# Shaping a minibinder against a transposase

The target is a transposase from Candidatus Magnetobacterium casensis.

Target sequence: MLLESISWLAGNIQRVLFPELEEILTDSITKKQKQLVTILEIVQIERHMWWVDSQCIGRKLKERYAIGRAFVAKVVYNYPTTSLLIESLKTMPNLRKICGFAKIQDIPSESTFSRAFAEYALHGIGDKVHEALIKEYLR

Starting binder: HRKKLSPEELEAKAKERSQALDDIFARFKEKMEALKNPSKKDGEDILTQQGKEIVAVLNEMIEVAEAQ

Here is the predicted structure of the unmutated complex.
Amino acid sequence: MLLESISWLAGNIQRVLFPELEEILTDSITKKQKQLVTILEIVQIERHMWWVDSQCIGRKLKERYAIGRAFVAKVVYNYPTTSLLIESLKTMPNLRKICGFAKIQDIPSESTFSRAFAEYALHGIGDKVHEALIKEYLR
Amino acid sequence: HRKKLSPEELEAKAKERSQALDDIFARFKEKMEALKNPSKKDGEDILTQQGKEIVAVLNEMIEVAEAQ
């Protein structure tokens, strides 16, 4: 049920969502960063990347998932360009770690992001997320 | 650590949140239907707009959940 799912998430934001992140975060987490983590947990964008699962393994798979989370971050922060997203990832350690980039060196080039975002659009990931949310939360 | 609410208060809050979430999902469905036919934009711009609408709905749901 939708209310139970949202109540569970609200009750667990303070306990479950942050224990593993607290170990890797270098600064106190901001309100916007908490919002991003909550949205990432609800959306679970990596679950909708079926074509990546069949084509990639290991470190490359983790990179593709992290780029997906960075797209969600771009939307949540309302960054108008991929260049601004990358600048933010390079200057905010907690933001890049939330997405799955441990170090600045792990952040791909702008062209890599742009190709991945076009690929996500081609595979209709927005429609897949929409369908999943409707099924999970619509009675 | 938590305040204890009466059963009547808990039920009233549950109904209020359920109604708010139903309204949010109705708007979500409406907005997503409007976005499915934007034939004039490239794929990334369409995905970004879809993402913005999804995030807006989710933020409302989160605020309702946290306001309890």
């Amino acid at each position: 049920m939708l209310l139970e799912s949202i109540s569970w998430l609200a009750g667990n934001i303070q306990r479950v969502l942050f224990p593993e992140l607290e170990e890797i975060l270098t600064d106190s987490i901001t309100k916007k960063q908490k919002q991003l983590v909550t949205i990432l947990e609800i959306v679970q964008i990596e679950r909708h990347m079926w074509w990546v699962d069949s084509q990639c393994i290991g470190r490359k798979l983790k990179e593709r998932y992290a780029i997906g989370r960075a797209f969600v971050a771009k939307v949540v922060y309302n960054y108008p360009t991929t260049s601004l997203l990358i600048e933010s990832l390079k200057t905010m350690p907690n933001l890049r770690k939330i997405c799955g980039f441990a170090k600045i060196q792990d952040i791909p080039s702008e062209s890599t992001f742009s190709r991945a975002f076009a690929e996500y659009a081609l595979h209709g990931i927005g429609d897949k997320v929409h369908e999943a949310l409707i099924k999970e939360y619509l009675r | 650590h938590r305040k204890k609410l009466s059963p009547e208060e808990l039920e009233a809050k549950a109904k209020e949140r359920s109604q708010a979430l139903d309204d949010i999902f109705a708007r979500f469905k409406e907005k997503m239907e409007a976005l499915k036919n934007p034939s004039k934009k490239d794929g990334e711009d369409i995905l970004t707009q879809q993402g913005k609408e999804i995030v807006a709905v989710l933020n409302e749901m989160i605020e309702v959940a946290e306001a309890q």

All structures and binding outcomes described here are computed predictions, not measurements.

## Contacts along both binder helices

Problem 1. In the starting binder, L21 rests on target L2 and L3, and I62 on target T38 and I42. Binder K36 grazes target D127 and H130, while G51 grazes target V75. What do the replacements L21M, K36N, G51Y and I62Q do together?

Solution. Predicted binding is reduced, and no reliable complex emerges. Polar glutamine may spoil a nonpolar contact, but this step cannot single out one replacement. The parent sequence, meaning the best design so far, changes only when a step is favored.

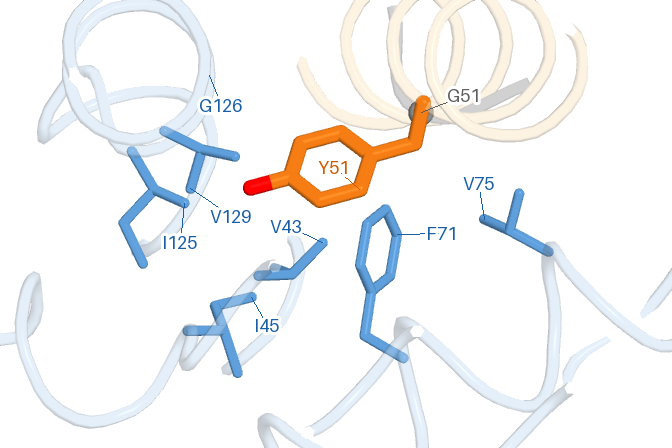
G51Y near target V43, F71, V75 and I125, with the old side chain gray, the new one orange and target residues blue. In every panel, a dashed line is a polar contact in that particular model; only those that persist from model to model count as bonds in the text.

Problem 2. Binder K52 touches target V75 and hydrogen-bonds to N78; binder V55 sits against target I39, V75 and V76. Binder S18 and E66 have no steady partners. How does the combination S18N, K52A, V55A and E66V fare?

Solution. The calculation strongly disfavors it and cannot place the binder with confidence. The two alanines plausibly strip away useful contacts, though neither is tested alone.

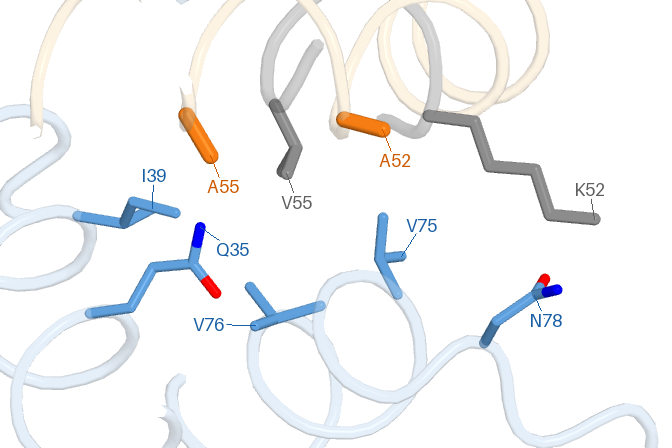
V55A and K52A, laid onto the parent's pose, near target I39, V75, V76 and N78.

Problem 3. Binder F28 contacts target H130, L133 and I134, and L47 contacts target F71, Y120, A121 and I125. Binder Q50 lies on target G126 and hydrogen-bonds to D127, while A65 meets target I6. What follows from F28L, L47M, Q50R and A65M?

Solution. Predicted binding is sharply reduced, with no dependable pose. Several contact sites change at once, so the cause remains open.

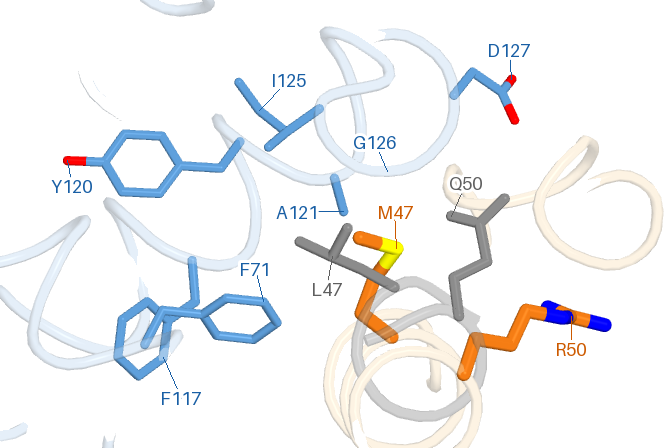
L47M and Q50R near target F71, Y120, A121, G126 and D127.

Problem 4. Binder L58 leans on target I39 and I42. What does L58A do alone?

Solution. It is strongly disfavored, leaving the binder's placement uncertain. Alanine's methyl group is probably too short to cover these hydrophobic residues.

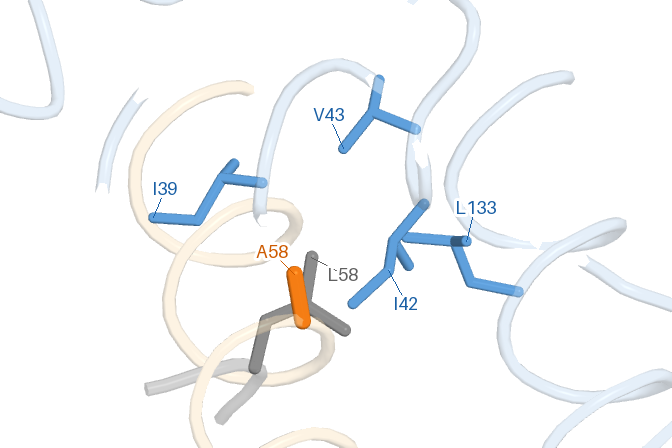
L58A beside target I39, I42, V43 and L133.

## The early turns of helix 2

Problem 5. Binder Q50 touches target G126 and hydrogen-bonds to target D127. What happens with Q50D?

Solution. Predicted binding falls steeply, and no convincing arrangement is found. Aspartate is shorter and negatively charged, so it likely trades the hydrogen bond for repulsion from target D127.

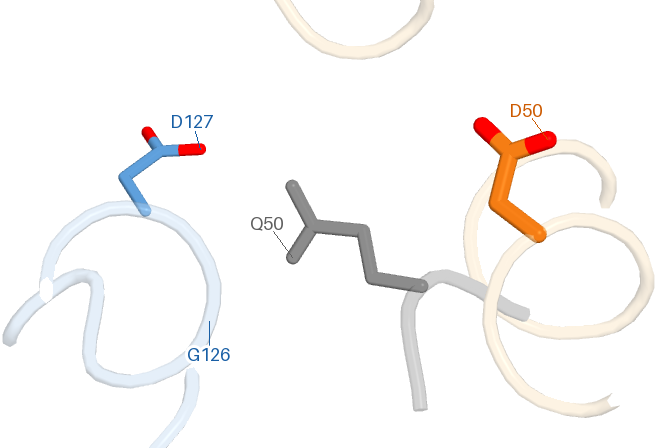
Q50D, laid onto the parent's pose, beside target G126 and D127.

Problem 6. Binder K40 makes no steady contact with the target. Does reversing its charge with K40D matter?

Solution. Predicted binding is improved, and K40D enters the parent sequence. D40 lies against target A118. Elsewhere, binder L21 gains target L138, binder D22 hydrogen-bonds to target H130, and binder E44 forms a salt bridge with target K74. Such distant changes suggest that the whole binder settles differently, perhaps because a positive charge near target R115 is gone.

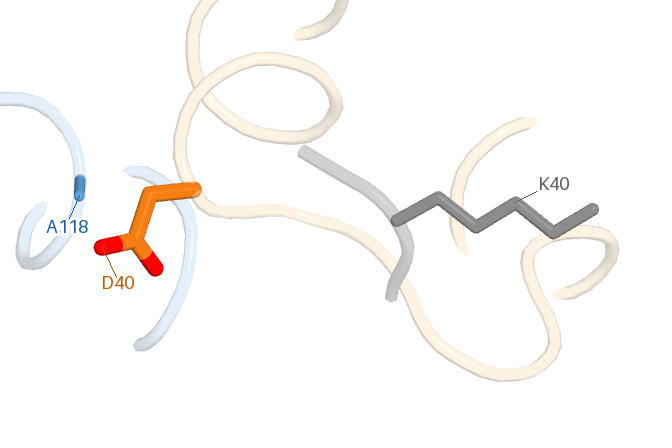
K40D beside target A118, with the old binder laid onto the new pose.

## The middle of the binding face

Problem 7. Binder I54 now only brushes target L133. What is the effect of I54V, which removes one carbon?

Solution. The calculation strongly disfavors it. Valine brushes the same residue, so the contacts do not explain the loss.

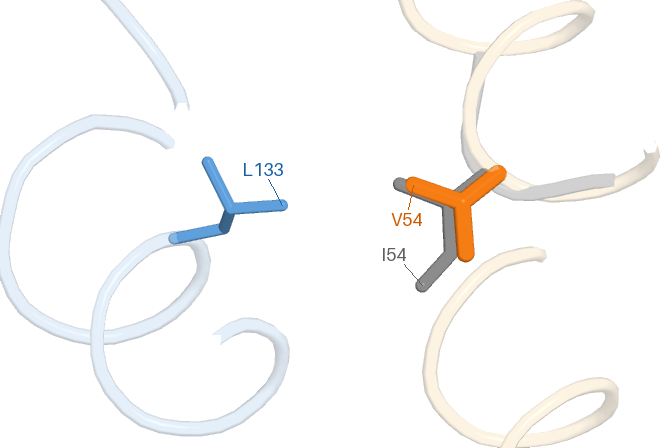
I54V beside target L133.

Problem 8. Binder F25 now lies against target D127 and H130. Can isoleucine stand in, as F25I?

Solution. Predicted binding is greatly reduced, and the complex becomes uncertain. A flat aromatic ring probably covers this surface in a way that a smaller, branched side chain cannot.

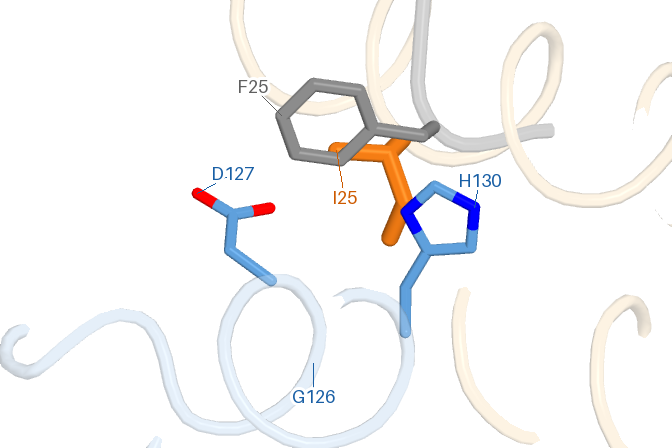
F25I near target G126, D127 and H130.

Problem 9. Binder N59 makes glancing contact with target I39. What does the much larger side chain of N59W bring?

Solution. This replacement is strongly disfavored. Tryptophan contacts target Q35 and I39, and binder M32 gains target L122, but binder E66 leaves target A10. The bulky ring may tilt the helix, so extra local contact need not help the whole interface.

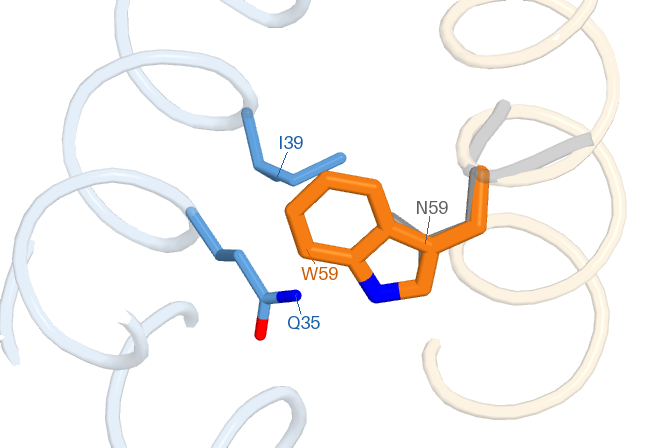
N59W beside target Q35 and I39.

## Around target A118

Problem 10. Binder G43 scarcely reaches target A121. How does G43L fare?

Solution. It is favored by the calculation and joins the parent sequence. Leucine settles against target A118 and L122; binder L21 gains target H130, while binder A65 loses target L3. Leucine likely fills a hydrophobic space, and it also supports a helix better than glycine does.

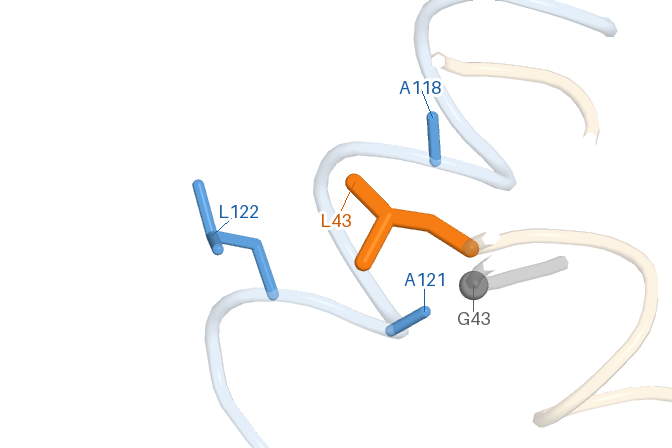
G43L near target A118, A121 and L122.

Problem 11. Binder D40 touches target A118. What happens when D40F exchanges its charge for a ring?

Solution. Predicted binding is essentially unchanged, so D40 stays. Phenylalanine touches target R115 as well as A118. Since such different side chains perform alike, the earlier gain may come mostly from removing lysine.

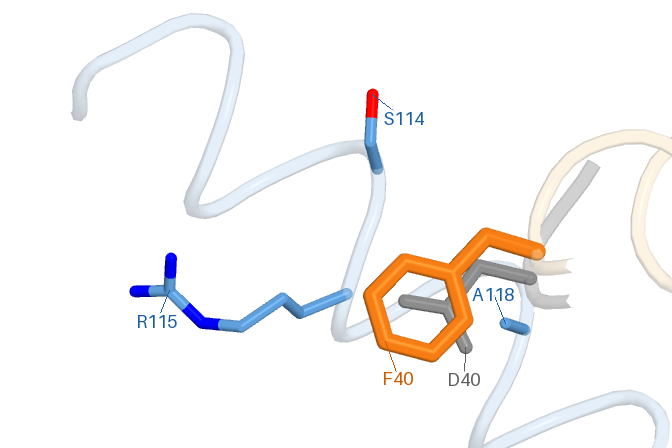
D40F near target S114, R115 and A118.

## Around target L133 and L138

Problem 12. Binder L58 now sits between target I42 and L133. Does L58Y suit this site?

Solution. Predicted binding is reduced. Tyrosine keeps both partners, but other contacts shift: binder F28 and M32 gain target A121, while binder L21 loses target I134 and a backbone hydrogen bond to H130, and binder Q50 leaves target G126. The larger ring may push the helices out of their preferred position.

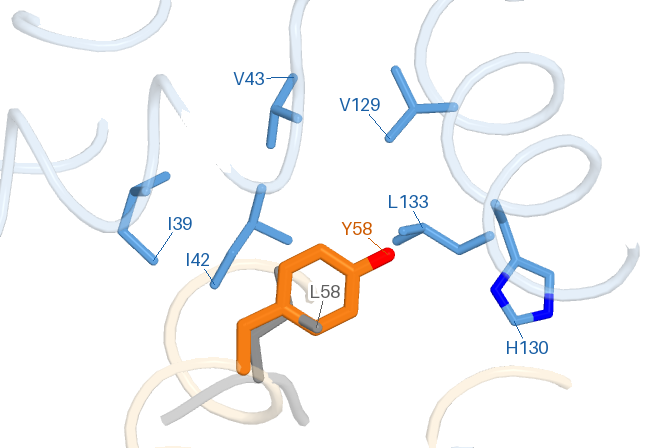
L58Y among target I39, I42, V129 and L133.

Problem 13. Binder L21 nestles against target H130, L133, I134 and L138, with a backbone hydrogen bond to H130. What comes of L21Y?

Solution. The calculation strongly disfavors it. Tyrosine retains all these contacts, although binder M61 loses target I42. Crowding is possible, but the contacts hardly account for so large a drop.

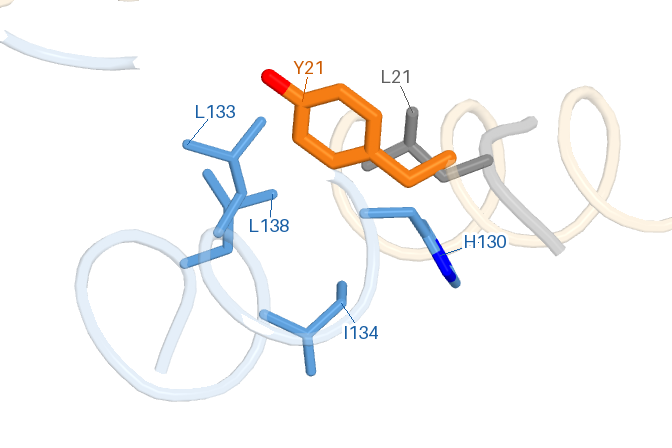
L21Y among target H130, L133, I134 and L138.

Problem 14. Binder S18 lightly touches target I134 and L138. What does S18E change?

Solution. Predicted binding stays about the same, and the parent sequence keeps serine. Glutamate also skims target R139, without a salt bridge. Binder M61 and A65 gain target L2 and L3 respectively, while binder L21 loses its packing against target H130; these shifts may offset one another.

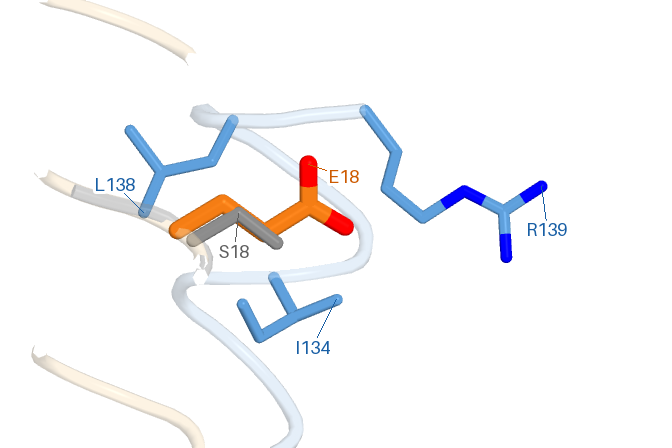
S18E near target I134, L138 and R139.

Problem 15. With binder S18 still skimming target I134 and L138, how does the shorter acid of S18D compare?

Solution. It is disfavored by the calculation. Aspartate presses on target I134, and binder M61 loses target I42. Unlike glutamate, aspartate may be too short to hold its charge away from this nonpolar surface, and it is less suited to helices.

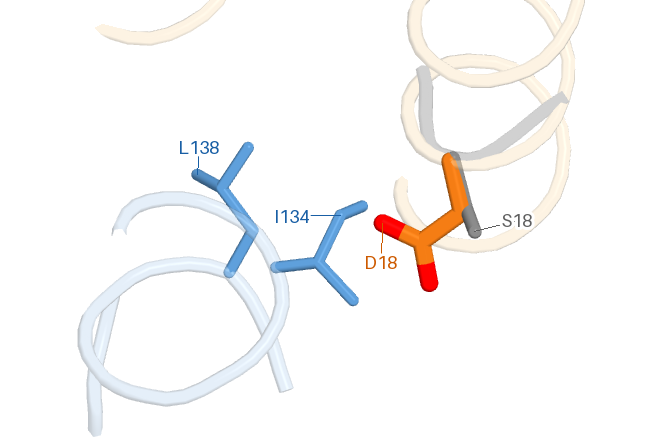
S18D beside target I134 and L138.

Problem 16. Binder R17 rests against target L138. What results from R17Y?

Solution. Predicted binding is improved, and Y17 is carried forward. It contacts target L3 as well as L138, and an uncharged ring plausibly suits these leucines better than arginine does. The gain comes despite lost packing of binder L21 against target H130 and binder M61 against target I42.

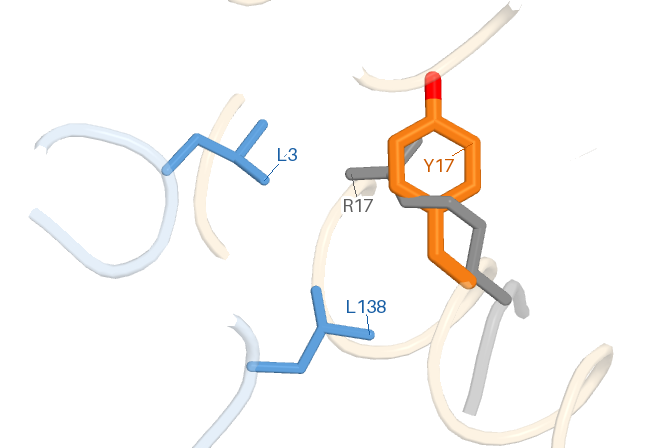
R17Y beside target L3 and L138.

## The face of helix 2

Problem 17. Binder Q50 touches target G126 and hydrogen-bonds to D127, and G51 just reaches target V75. Binder A12 and A56 lack steady partners. What do A12E, Q50Y, G51F and A56P do together?

Solution. The calculation favors the set, and all four enter the parent sequence. F51 reaches into a hydrophobic pocket formed by target V43, F71, V72, V75 and I125. Y50 keeps target G126 but drops the hydrogen bond, while binder K29 gains a salt bridge to target D127. Binder L47 and V55 give up target I125 and V75 respectively, and binder E12 and P56 make no steady contact.

Filling the pocket is an appealing explanation, but no replacement is isolated, and the similar G51Y belongs to a disfavored set in step 1. Nor does this show that proline, which usually strains a helix, helps.

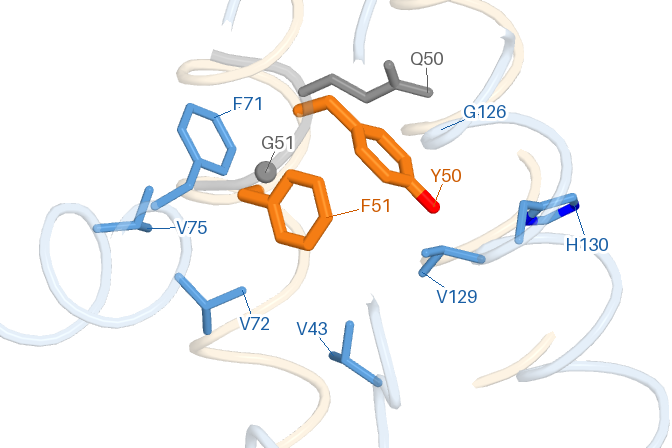
G51F and Q50Y near target V43, F71, V72, V75 and G126.

Problem 18. Binder L43 covers target A118, A121 and L122, and L47 covers target F71, Y120 and A121. Binder F51 occupies its pocket, and L58 meets target I39, I42 and L133. How does the set L43Q, L47M, F51M and L58F fare?

Solution. Predicted binding is sharply reduced. Q43 keeps only target A118, M47 trades target Y120 for G126, M51 loses target V72 and I125, and F58 loses target I39. Poorer hydrophobic fit along the helix is the likely cause, with each replacement's share unknown.

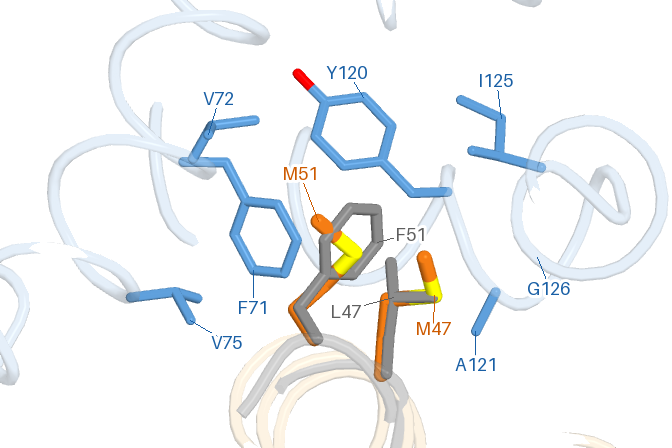
F51M and L47M near target F71, V72, V75, Y120, A121 and I125.

Problem 19. Binder D40 still contacts target A118. What does D40F do in the present parent sequence?

Solution. Predicted binding is again about unchanged, and D40 remains. The ring adds target R115, while binder N59 loses its hydrogen bond and packing with target Q35. This site appears to accept either side chain.

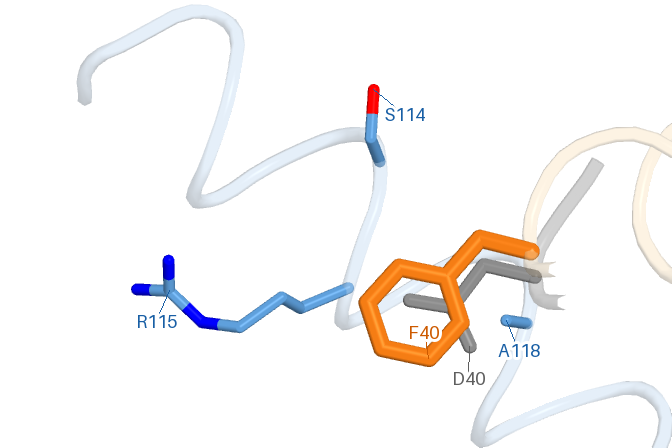
D40F beside target S114, R115 and A118.

## The whole interface

The best design comes from step 17 and carries A12E, R17Y, K40D, G43L, Q50Y, G51F and A56P. Its predicted binding is greatly improved over the start, and its interface is modelled with confidence.

Final binder: HRKKLSPEELEEKAKEYSQALDDIFARFKEKMEALKNPSDKDLEDILTQYFKEIVPVLNEMIEVAEAQ

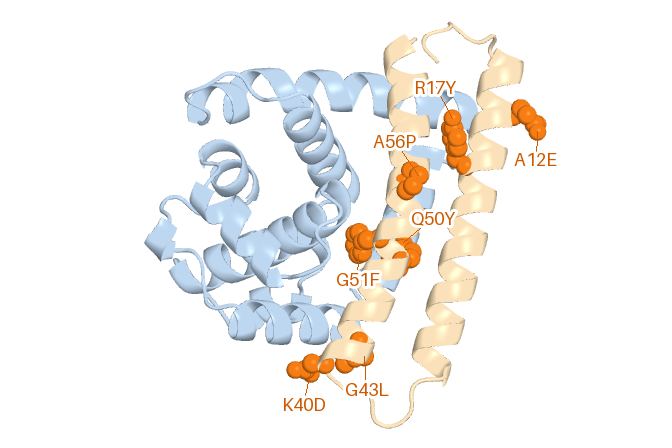
The final complex, with the target pale blue, the binder pale orange and side chains that differ from the start as orange spheres.

The predictions favor a closely fitted hydrophobic stripe on binder helix 2: leucine at 43 against target A118 and L122, and leucine at 58 against target I39, I42 and L133. Binder L47 and F51 complete it around target F71, though their support comes only from combined replacements. On helix 1, the predictions favor tyrosine at 17, leucine at 21 and phenylalanine at 25. Binder D22, K29 and E44 supply polar partners for target H130, D127 and K74 respectively, but are never varied.

At binder position 40, aspartate is preferred to lysine, and phenylalanine does about as well as aspartate. The calculations argue against aspartate at 18 or 50, against shrinking F25, I54 or L58, and against tyrosine at 21 or 58 or tryptophan at 59. Added bulk appears most useful where the binder leaves hydrophobic target surface uncovered.